Q: The target is a lysine methyltransferase: MTNYILKKTSDKGTGVFATRDIRKNELIFQVNLNKFIKYTPEQLEQAVRENPELNGDHSNYAGWGKYVIEETPAAYMNHSCDPNCYFKMKSISVYSVYSLRNIKRGEELTHDYTACSIDQFDGNETWVLDCNCGSENCRGKVTGDFFKMPKQWQVKYYQYLPPSIRRKYRNKFKFRSKN

The starting minibinder is: KQSKYTRRRPNNIYYYYLKKAAKELGIEDLFNYKLSDEDKKKLLDAAKKRFPNVPEETLKSMIDFFQ

The two are predicted to dock like this:
Amino acid sequence: MTNYILKKTSDKGTGVFATRDIRKNELIFQVNLNKFIKYTPEQLEQAVRENPELNGDHSNYAGWGKYVIEETPAAYMNHSCDPNCYFKMKSISVYSVYSLRNIKRGEELTHDYTACSIDQFDGNETWVLDCNCGSENCRGKVTGDFFKMPKQWQVKYYQYLPPSIRRKYRNKFKFRSKN
Amino acid sequence: KQSKYTRRRPNNIYYYYLKKAAKELGIEDLFNYKLSDEDKKKLLDAAKKRFPNVPEETLKSMIDFFQ
Repeated sequence: MTNYILKKTSDKGTGVFATRDIRKNELIFQVNLNKFIKYTPEQLEQAVRENPELNGDHSNYAGWGKYVIEETPAAYMNHSCDPNCYFKMKSISVYSVYSLRNIKRGEELTHDYTACSIDQFDGNETWVLDCNCGSENCRGKVTGDFFKMPKQWQVKYYQYLPPSIRRKYRNKFKFRSKN
Repeated sequence: KQSKYTRRRPNNIYYYYLKKAAKELGIEDLFNYKLSDEDKKKLLDAAKKRFPNVPEETLKSMIDFFQ
């Protein structure tokens, strides 16, 4: 029995929901974006023009100047500032989704978008979302800038970043960049 | 007001091209800039040229995302 299902919400967005109780650190699903066509922005623009069934809203940055149209459960996971899942990343394109804590059947599966945002690695400006997740520690405005998050938050999520990113940017993390 | 945020990450292809169009208008930090109605119209027109088969409502929602 799969441990998740996609459901439309009352505000017409789609979310991912637990179909059973999920234990802390249980694997929920894996994603391999290398199985998808990787487009330059110009190629994706043309593909969307030529095929109106392609959903550019579901396009996602896949690193190295490339985009995919992501048809995975991860594409539908919503953000929370107090999430119940995390993405453990082998690379930008290959990652696993695990629970952060025990999850009850019927709960929405969420993650912190900032924890897996790597847009800055290619010189892109970060993004901003207005967040109304309802958590006690809701940030209100959520950005893709991992390095501006508090030290304790960075310590928590550092271990889940791609190893190559941890190495390349080792001096930018607050717990490593003394002075 | 009770709804949770349900939008995927805003790093899609529409966001990519909206940033480029904003930069051409002299708007370097789109997320910290309050767009005038004139700026929104210029961005929408640019997006419609680039994506003529995408519903206008979709393109408008991406522009409104920055506000």

A: All structures and outcomes here are computed predictions, with nothing measured in a lab.

Q: What does N12K+F31L do to the binder?

A: N12 rests against target D57 and S59, and F31 against target W127 and V128. The modelled interaction gets much weaker, with no reliable placement of the binder. Losing the aromatic ring may matter, but the two effects can't be separated.

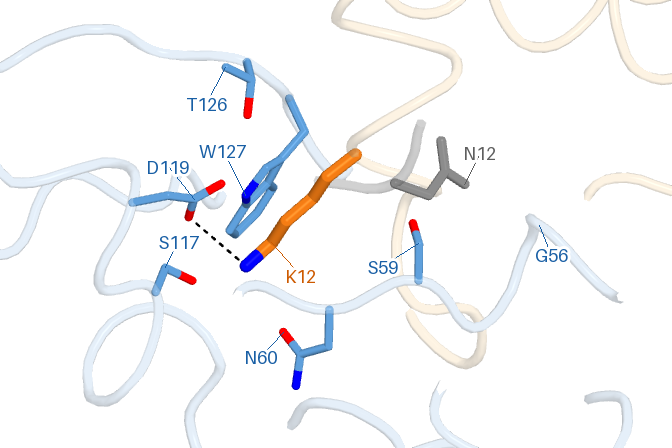
N12K is shown near target S59, N60 and W127, with the old side chain gray, the new one orange and target residues blue. Here and below, any dashes link polar atoms that lie close in one sampled model; the description keeps to bonds found in a majority of the models.

Q: What about I13G+Y17N+K49W?

A: In the first helix, I13 nestles among target P41, L44, S59 and Y67, while Y17 hydrogen-bonds to target P41, E42 and E45. K49 grazes target R49. This is predicted to destabilize the complex severely, leaving its arrangement uncertain. Shrinking two helix side chains probably strips away nonpolar packing.

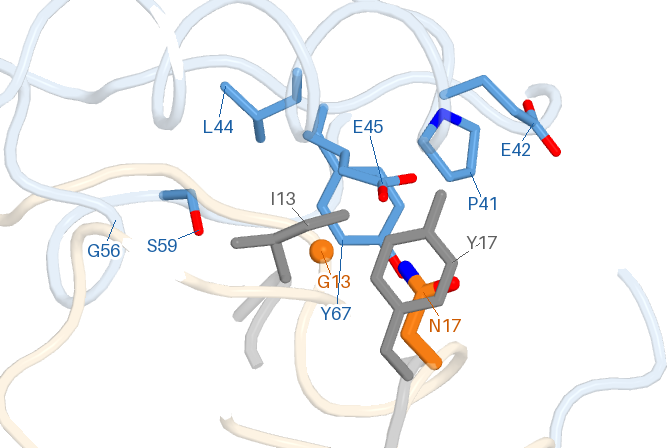
I13G+Y17N is overlaid on the earlier pose, near target P41, L44 and E45.

Q: And R7M+P10K+N53H?

A: These are loop residues: R7 hydrogen-bonds through its backbone to target Y113, P10 leans on target W127, and N53 bonds to the backbone of target R49. The modelled interaction becomes far weaker, and no clear pose emerges. Losing proline's rigidity beside the tryptophan is one possible cause.

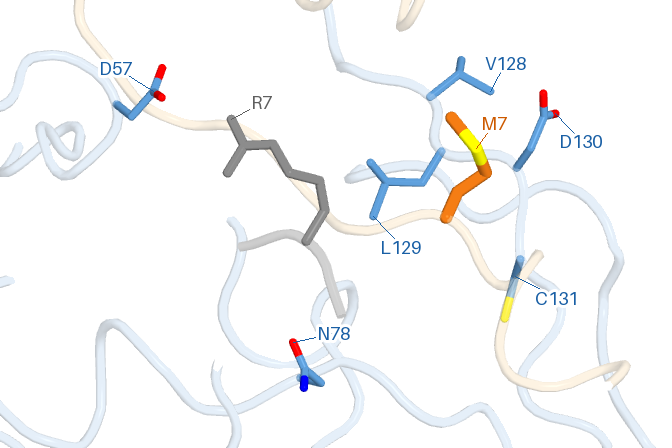
R7M is overlaid on the earlier pose, near target D57, N78 and L129.

Q: How does T6K+P10Y+N11F fare?

A: T6 touches target N78, P10 meets target W127, and N11 brushes target N60, Y61 and their neighbors. A large destabilization is predicted, without a dependable pose. Two bulky rings may crowd the loop leading into the first helix.

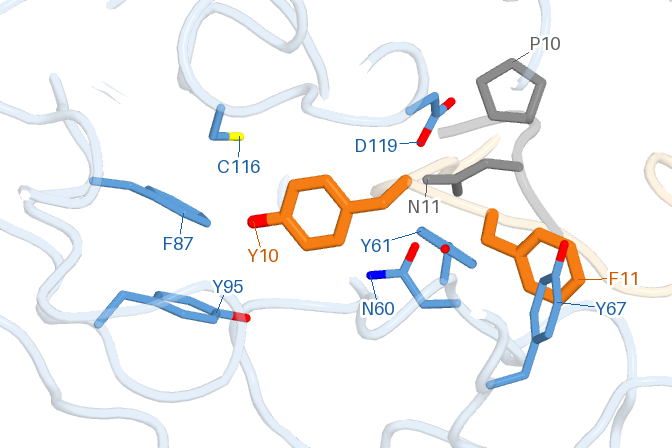
P10Y+N11F is overlaid on the earlier pose, near target N60, Y61 and Y67.

Q: What happens with N12K+K19N+F65S?

A: N12 lies against target D57 and S59, K19 skims target E125, and F65, in the third helix, contacts target L129. The modelled interaction gets stronger, making this the working design.

The binder shifts. K12 lies along target Y67 and W127 and hydrogen-bonds to target S59 and N60. N19 bonds to the backbone of target T126, and S65 to target D130 and K141. These bonds plausibly outweigh packing lost by binder F31 and F51. N12K also appeared in a losing design, so its accompanying changes evidently matter.

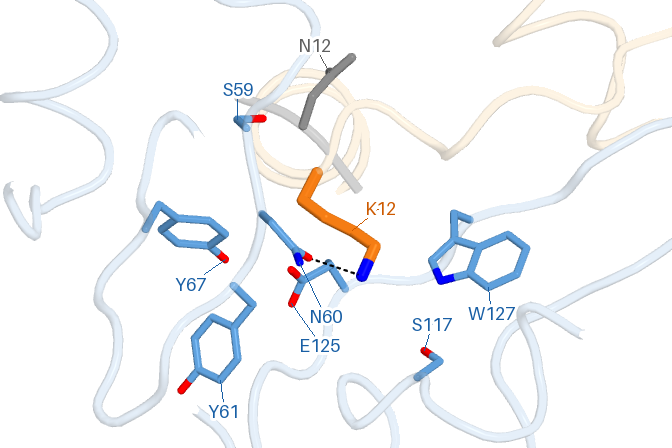
N12K is shown with target S59, N60, Y67 and W127.

Q: From there, what does Y16D+K49P+F66A do?

A: Y16 covers target P41 and Y67, K49 grazes target R49, and F66 sits on target T126 and V128. The changes are predicted to destabilize the complex greatly, and the pose is unresolved. Removing two rings likely costs packing, and proline may disrupt the second helix.

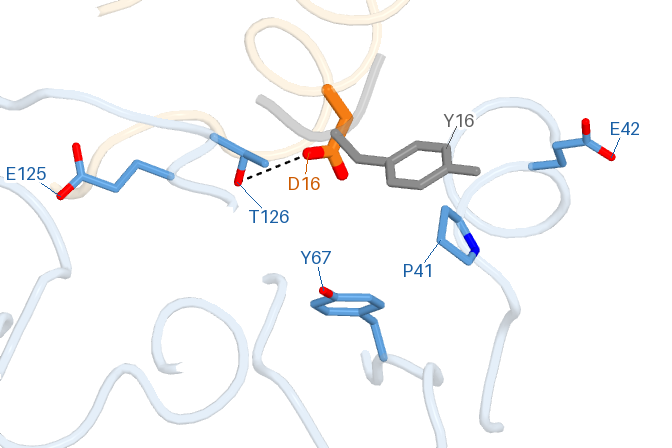
Y16D is shown with target P41, E42 and Y67.

Q: And Y5K+R9L+F66I?

A: Y5 contacts target D130 and N132, R9 forms a salt bridge with target E70, and F66 touches target T126 and V128. The modelled interaction gets much weaker. In a shifted pose, K5 and I66 make only glancing contact, while L9 meets target Y113, W127 and L129. That new packing probably can't repay the lost charge pair and aromatic contacts.

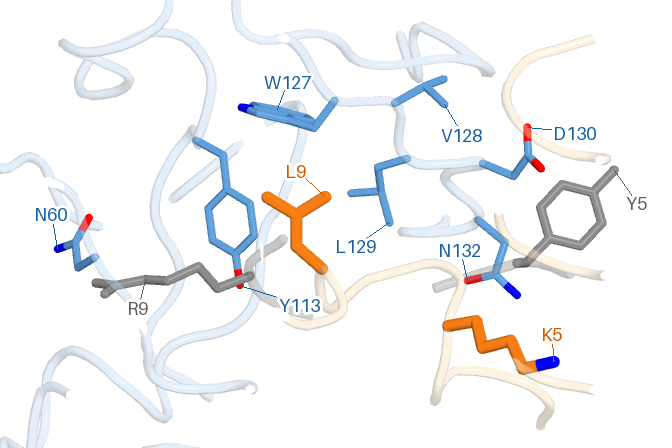
Y5K+R9L is shown with target Y113, W127, L129 and D130.

Q: What about T6R+R8W?

A: T6 touches target L129 and pairs backbones with target D130, while R8 only brushes the target around N78 and Y113. The complex is predicted to be far less stable, with no trustworthy pose. The loop may lack room for these larger side chains.

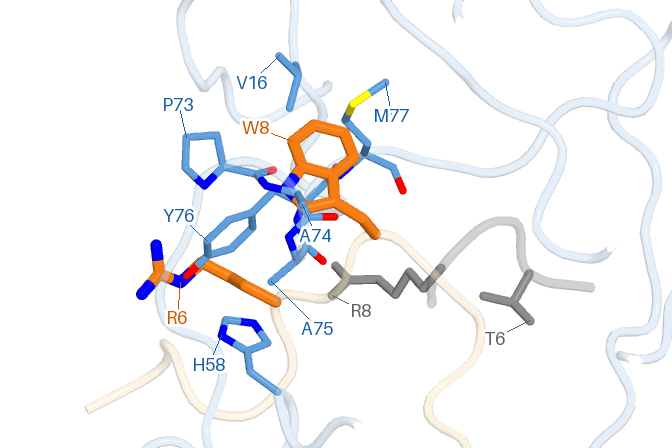
T6R+R8W is overlaid on the earlier pose, near target H58, A75 and M77.

Q: How does R8G+N11G do?

A: R8 makes just those light contacts, whereas N11 touches target D57 and hydrogen-bonds to target G56 and S59. The pair is predicted to stabilize the complex and joins the working design. Neither glycine makes much contact, but binder Y5 moves to target S80 and T110, and binder F51 regains target E45. Glycine's flexibility may let the loop settle more comfortably.

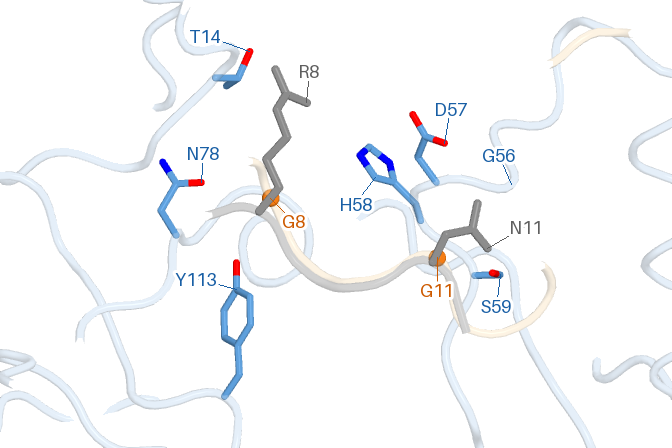
R8G+N11G is shown with target G56, D57, S59 and N78.

Q: What comes of I13L+P52Y?

A: I13 fits against target P41, L44 and S59, and loop residue P52 against target R49. The modelled interaction weakens sharply. Y52 keeps its partner, but L13 stops packing against target S59, and binder K12 loses its hydrogen bond to target N60. Leucine's different branching may fit poorly, though these modest differences don't fully explain the drop.

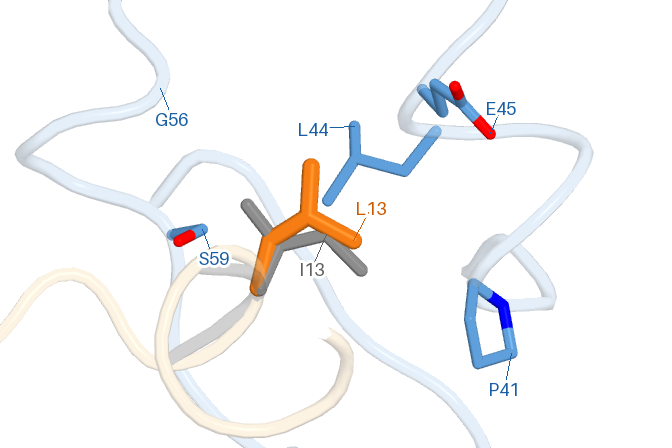
I13L is shown with target P41, L44 and S59.

Q: And Y14F+F31V?

A: Y14, in the first helix, touches target G56 and hydrogen-bonds to target D57. F31 now rests on target V128 and T143. The modelled interaction gets weaker. F14 keeps the packing but has no hydroxyl for hydrogen bonding, and the smaller V31 meets target T126 instead. Either loss could be responsible.

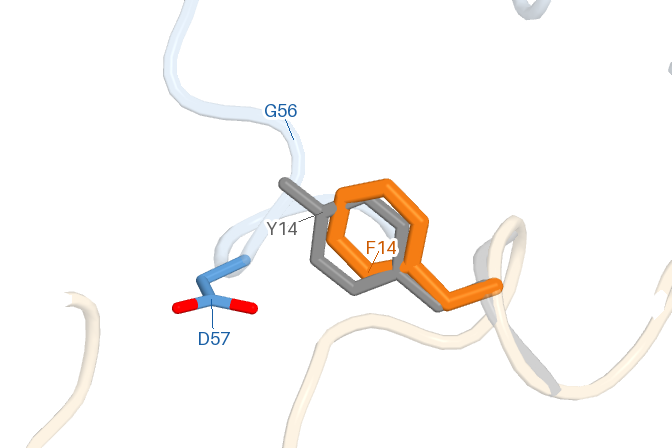
Y14F is shown with target G56 and D57.

Q: What does R7Q+I13A+S65A do?

A: R7 skims target N78 and Y113, I13 occupies the patch around target P41 and L44, and S65 bonds to target D130 and K141. Strong destabilization is predicted, with no settled pose. Alanine probably underfills the patch at position 13, and it lacks serine's hydroxyl at 65.

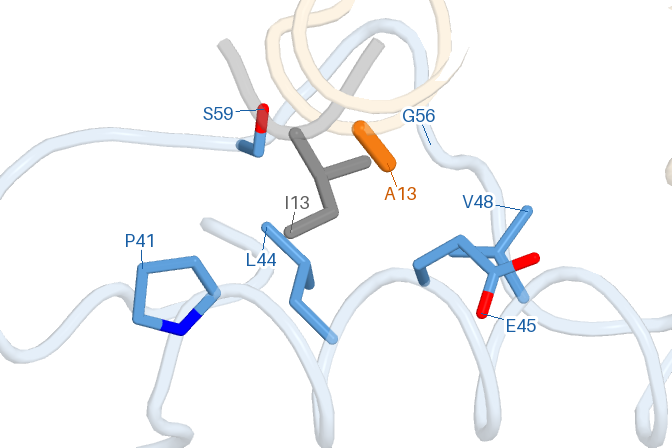
I13A is shown with target P41, L44 and S59.

Q: How about K4E+R9E+N19D?

A: K4 pairs backbones with target C133, R9 pairs charges with target E70, and N19 bonds to the backbone of target T126. The modelled interaction is far weaker, and the binder can't be placed reliably. E9 would likely repel target E70, and aspartate lacks asparagine's hydrogen-bond donor.

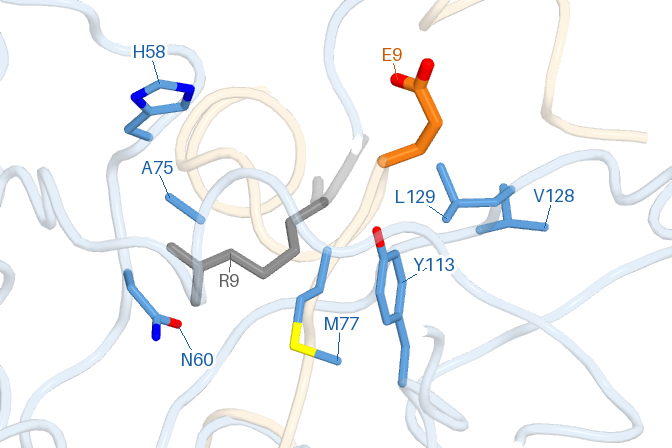
R9E is overlaid on the earlier pose, near target N60, A75 and Y113.

Q: And I13L+L30I+R50E?

A: I13 contacts target P41, L44 and S59, L30 has no consistent partner, and R50, in the second helix, forms a salt bridge with target E45. This is predicted to destabilize the complex greatly. L13 now meets target L44 and E45, and E50 disengages. Charge repulsion and leucine's altered fit may both contribute.

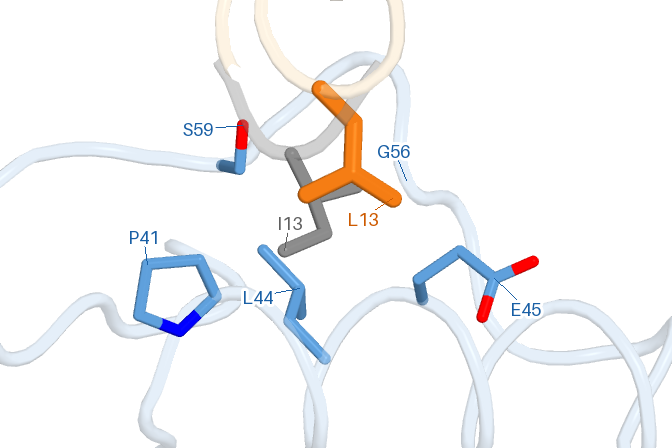
I13L is shown with target P41, L44 and E45.

Q: What happens with G11A+Y17F+A46S?

A: G11 brushes target G56, D57 and S59, Y17 hydrogen-bonds to target P41, E42 and E45, and A46 makes no lasting contact. The modelled interaction gets stronger, and this becomes the working design. A11 rests on target D57, F17 lies across the tyrosine's former partners, and S46 stays out of the interface. The hydroxyl at 17 seems dispensable and alanine's methyl may add useful packing, though no change is tested alone.

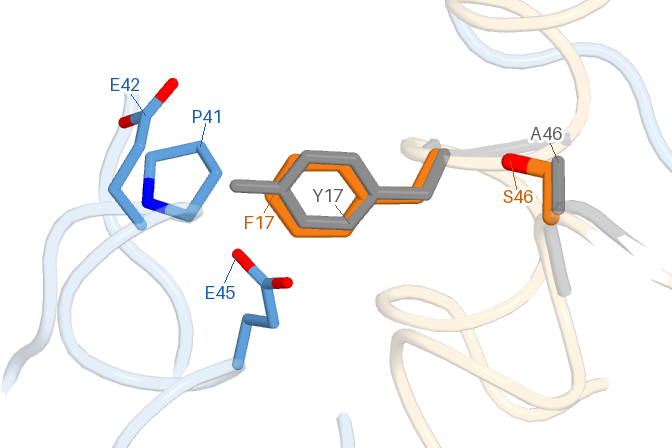
Y17F+A46S is shown with target P41, E42 and E45.

Q: What about A11G+V54T?

A: A11 touches target D57, while loop residue V54 has no regular partner. The pair is predicted to destabilize the complex. G11 bonds through its backbone to target D57 and T54 grazes target V48, but the pose shifts and binder R9 loses its salt bridge to target E70. Alanine may help steady the loop, although V54T could also contribute.

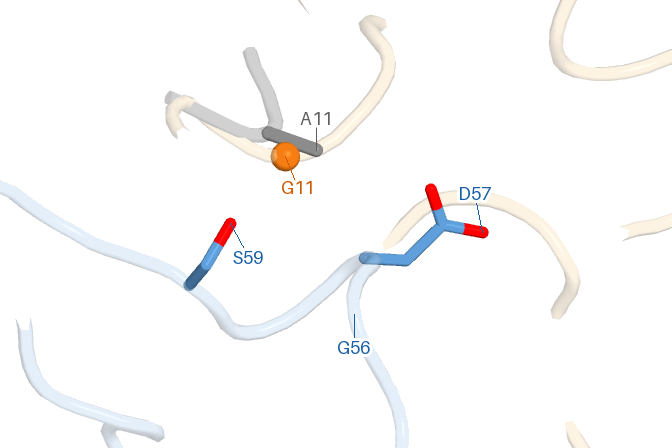
A11G is shown with target G56, D57 and S59.

Q: And P10V+Y14H+Y15L?

A: P10 sits against target Y113 and W127, and Y14 bonds to target D57. Y15 leans on target W127 and bonds to the backbone of target V128. The modelled interaction gets much weaker, with no convincing pose. Disturbing both proline and tyrosine beside the target's tryptophan is a plausible cause.

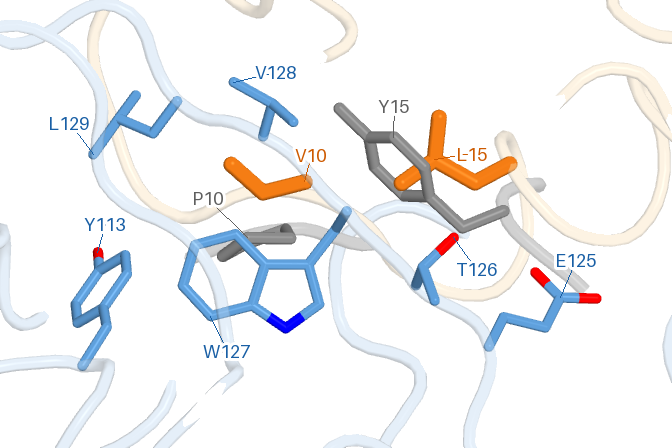
P10V+Y15L is shown with target Y113, W127 and V128.

Q: Which design is best overall?

A: It carries R8G+N11A+N12K+Y17F+K19N+A46S+F65S, and its modelled interaction is far stronger than the starting design's: KQSKYTRGRPAKIYYYFLNKAAKELGIEDLFNYKLSDEDKKKLLDSAKKRFPNVPEETLKSMIDSFQ

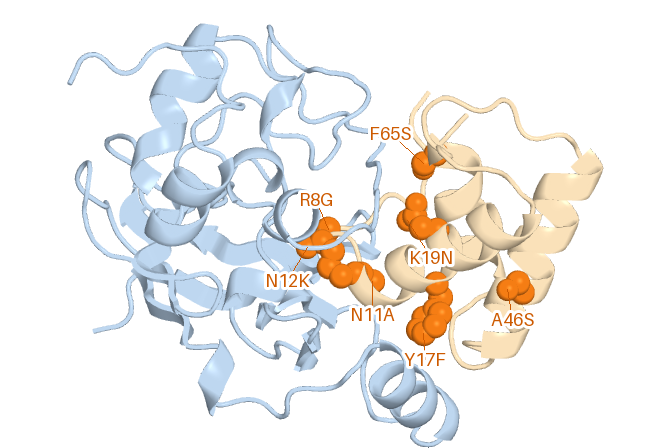
The final complex is shown with the target pale blue, the binder pale orange and side chains that differ from the start as orange spheres.

Q: What does this target want from a binder?

A: The predictions favor an interface carried by the first helix and the loop before it, though the grouped changes make each position's role an inference. For packing, they favor isoleucine at 13 against target P41 and L44, aromatic rings at 16 and 17 beside target P41, and binder P10, Y15, F31 and F66 around target W127 and V128.

They also favor positive side chains facing the target's acids: binder R7, R9, K12 and R50 pair with target D57, E70, D119 and E45, respectively. Hydrogen bonds run from binder Y14, N19 and S65 to target D57, T126 and D130. Small residues suit the loop, with glycine at 8 and alanine at 11.

The predictions disfavor bulky rings at 8 and 11, acids at 9 and 50, leucine or smaller residues at 13, and loss of P10 or the aromatic rings at 14 through 17, 31 and 66.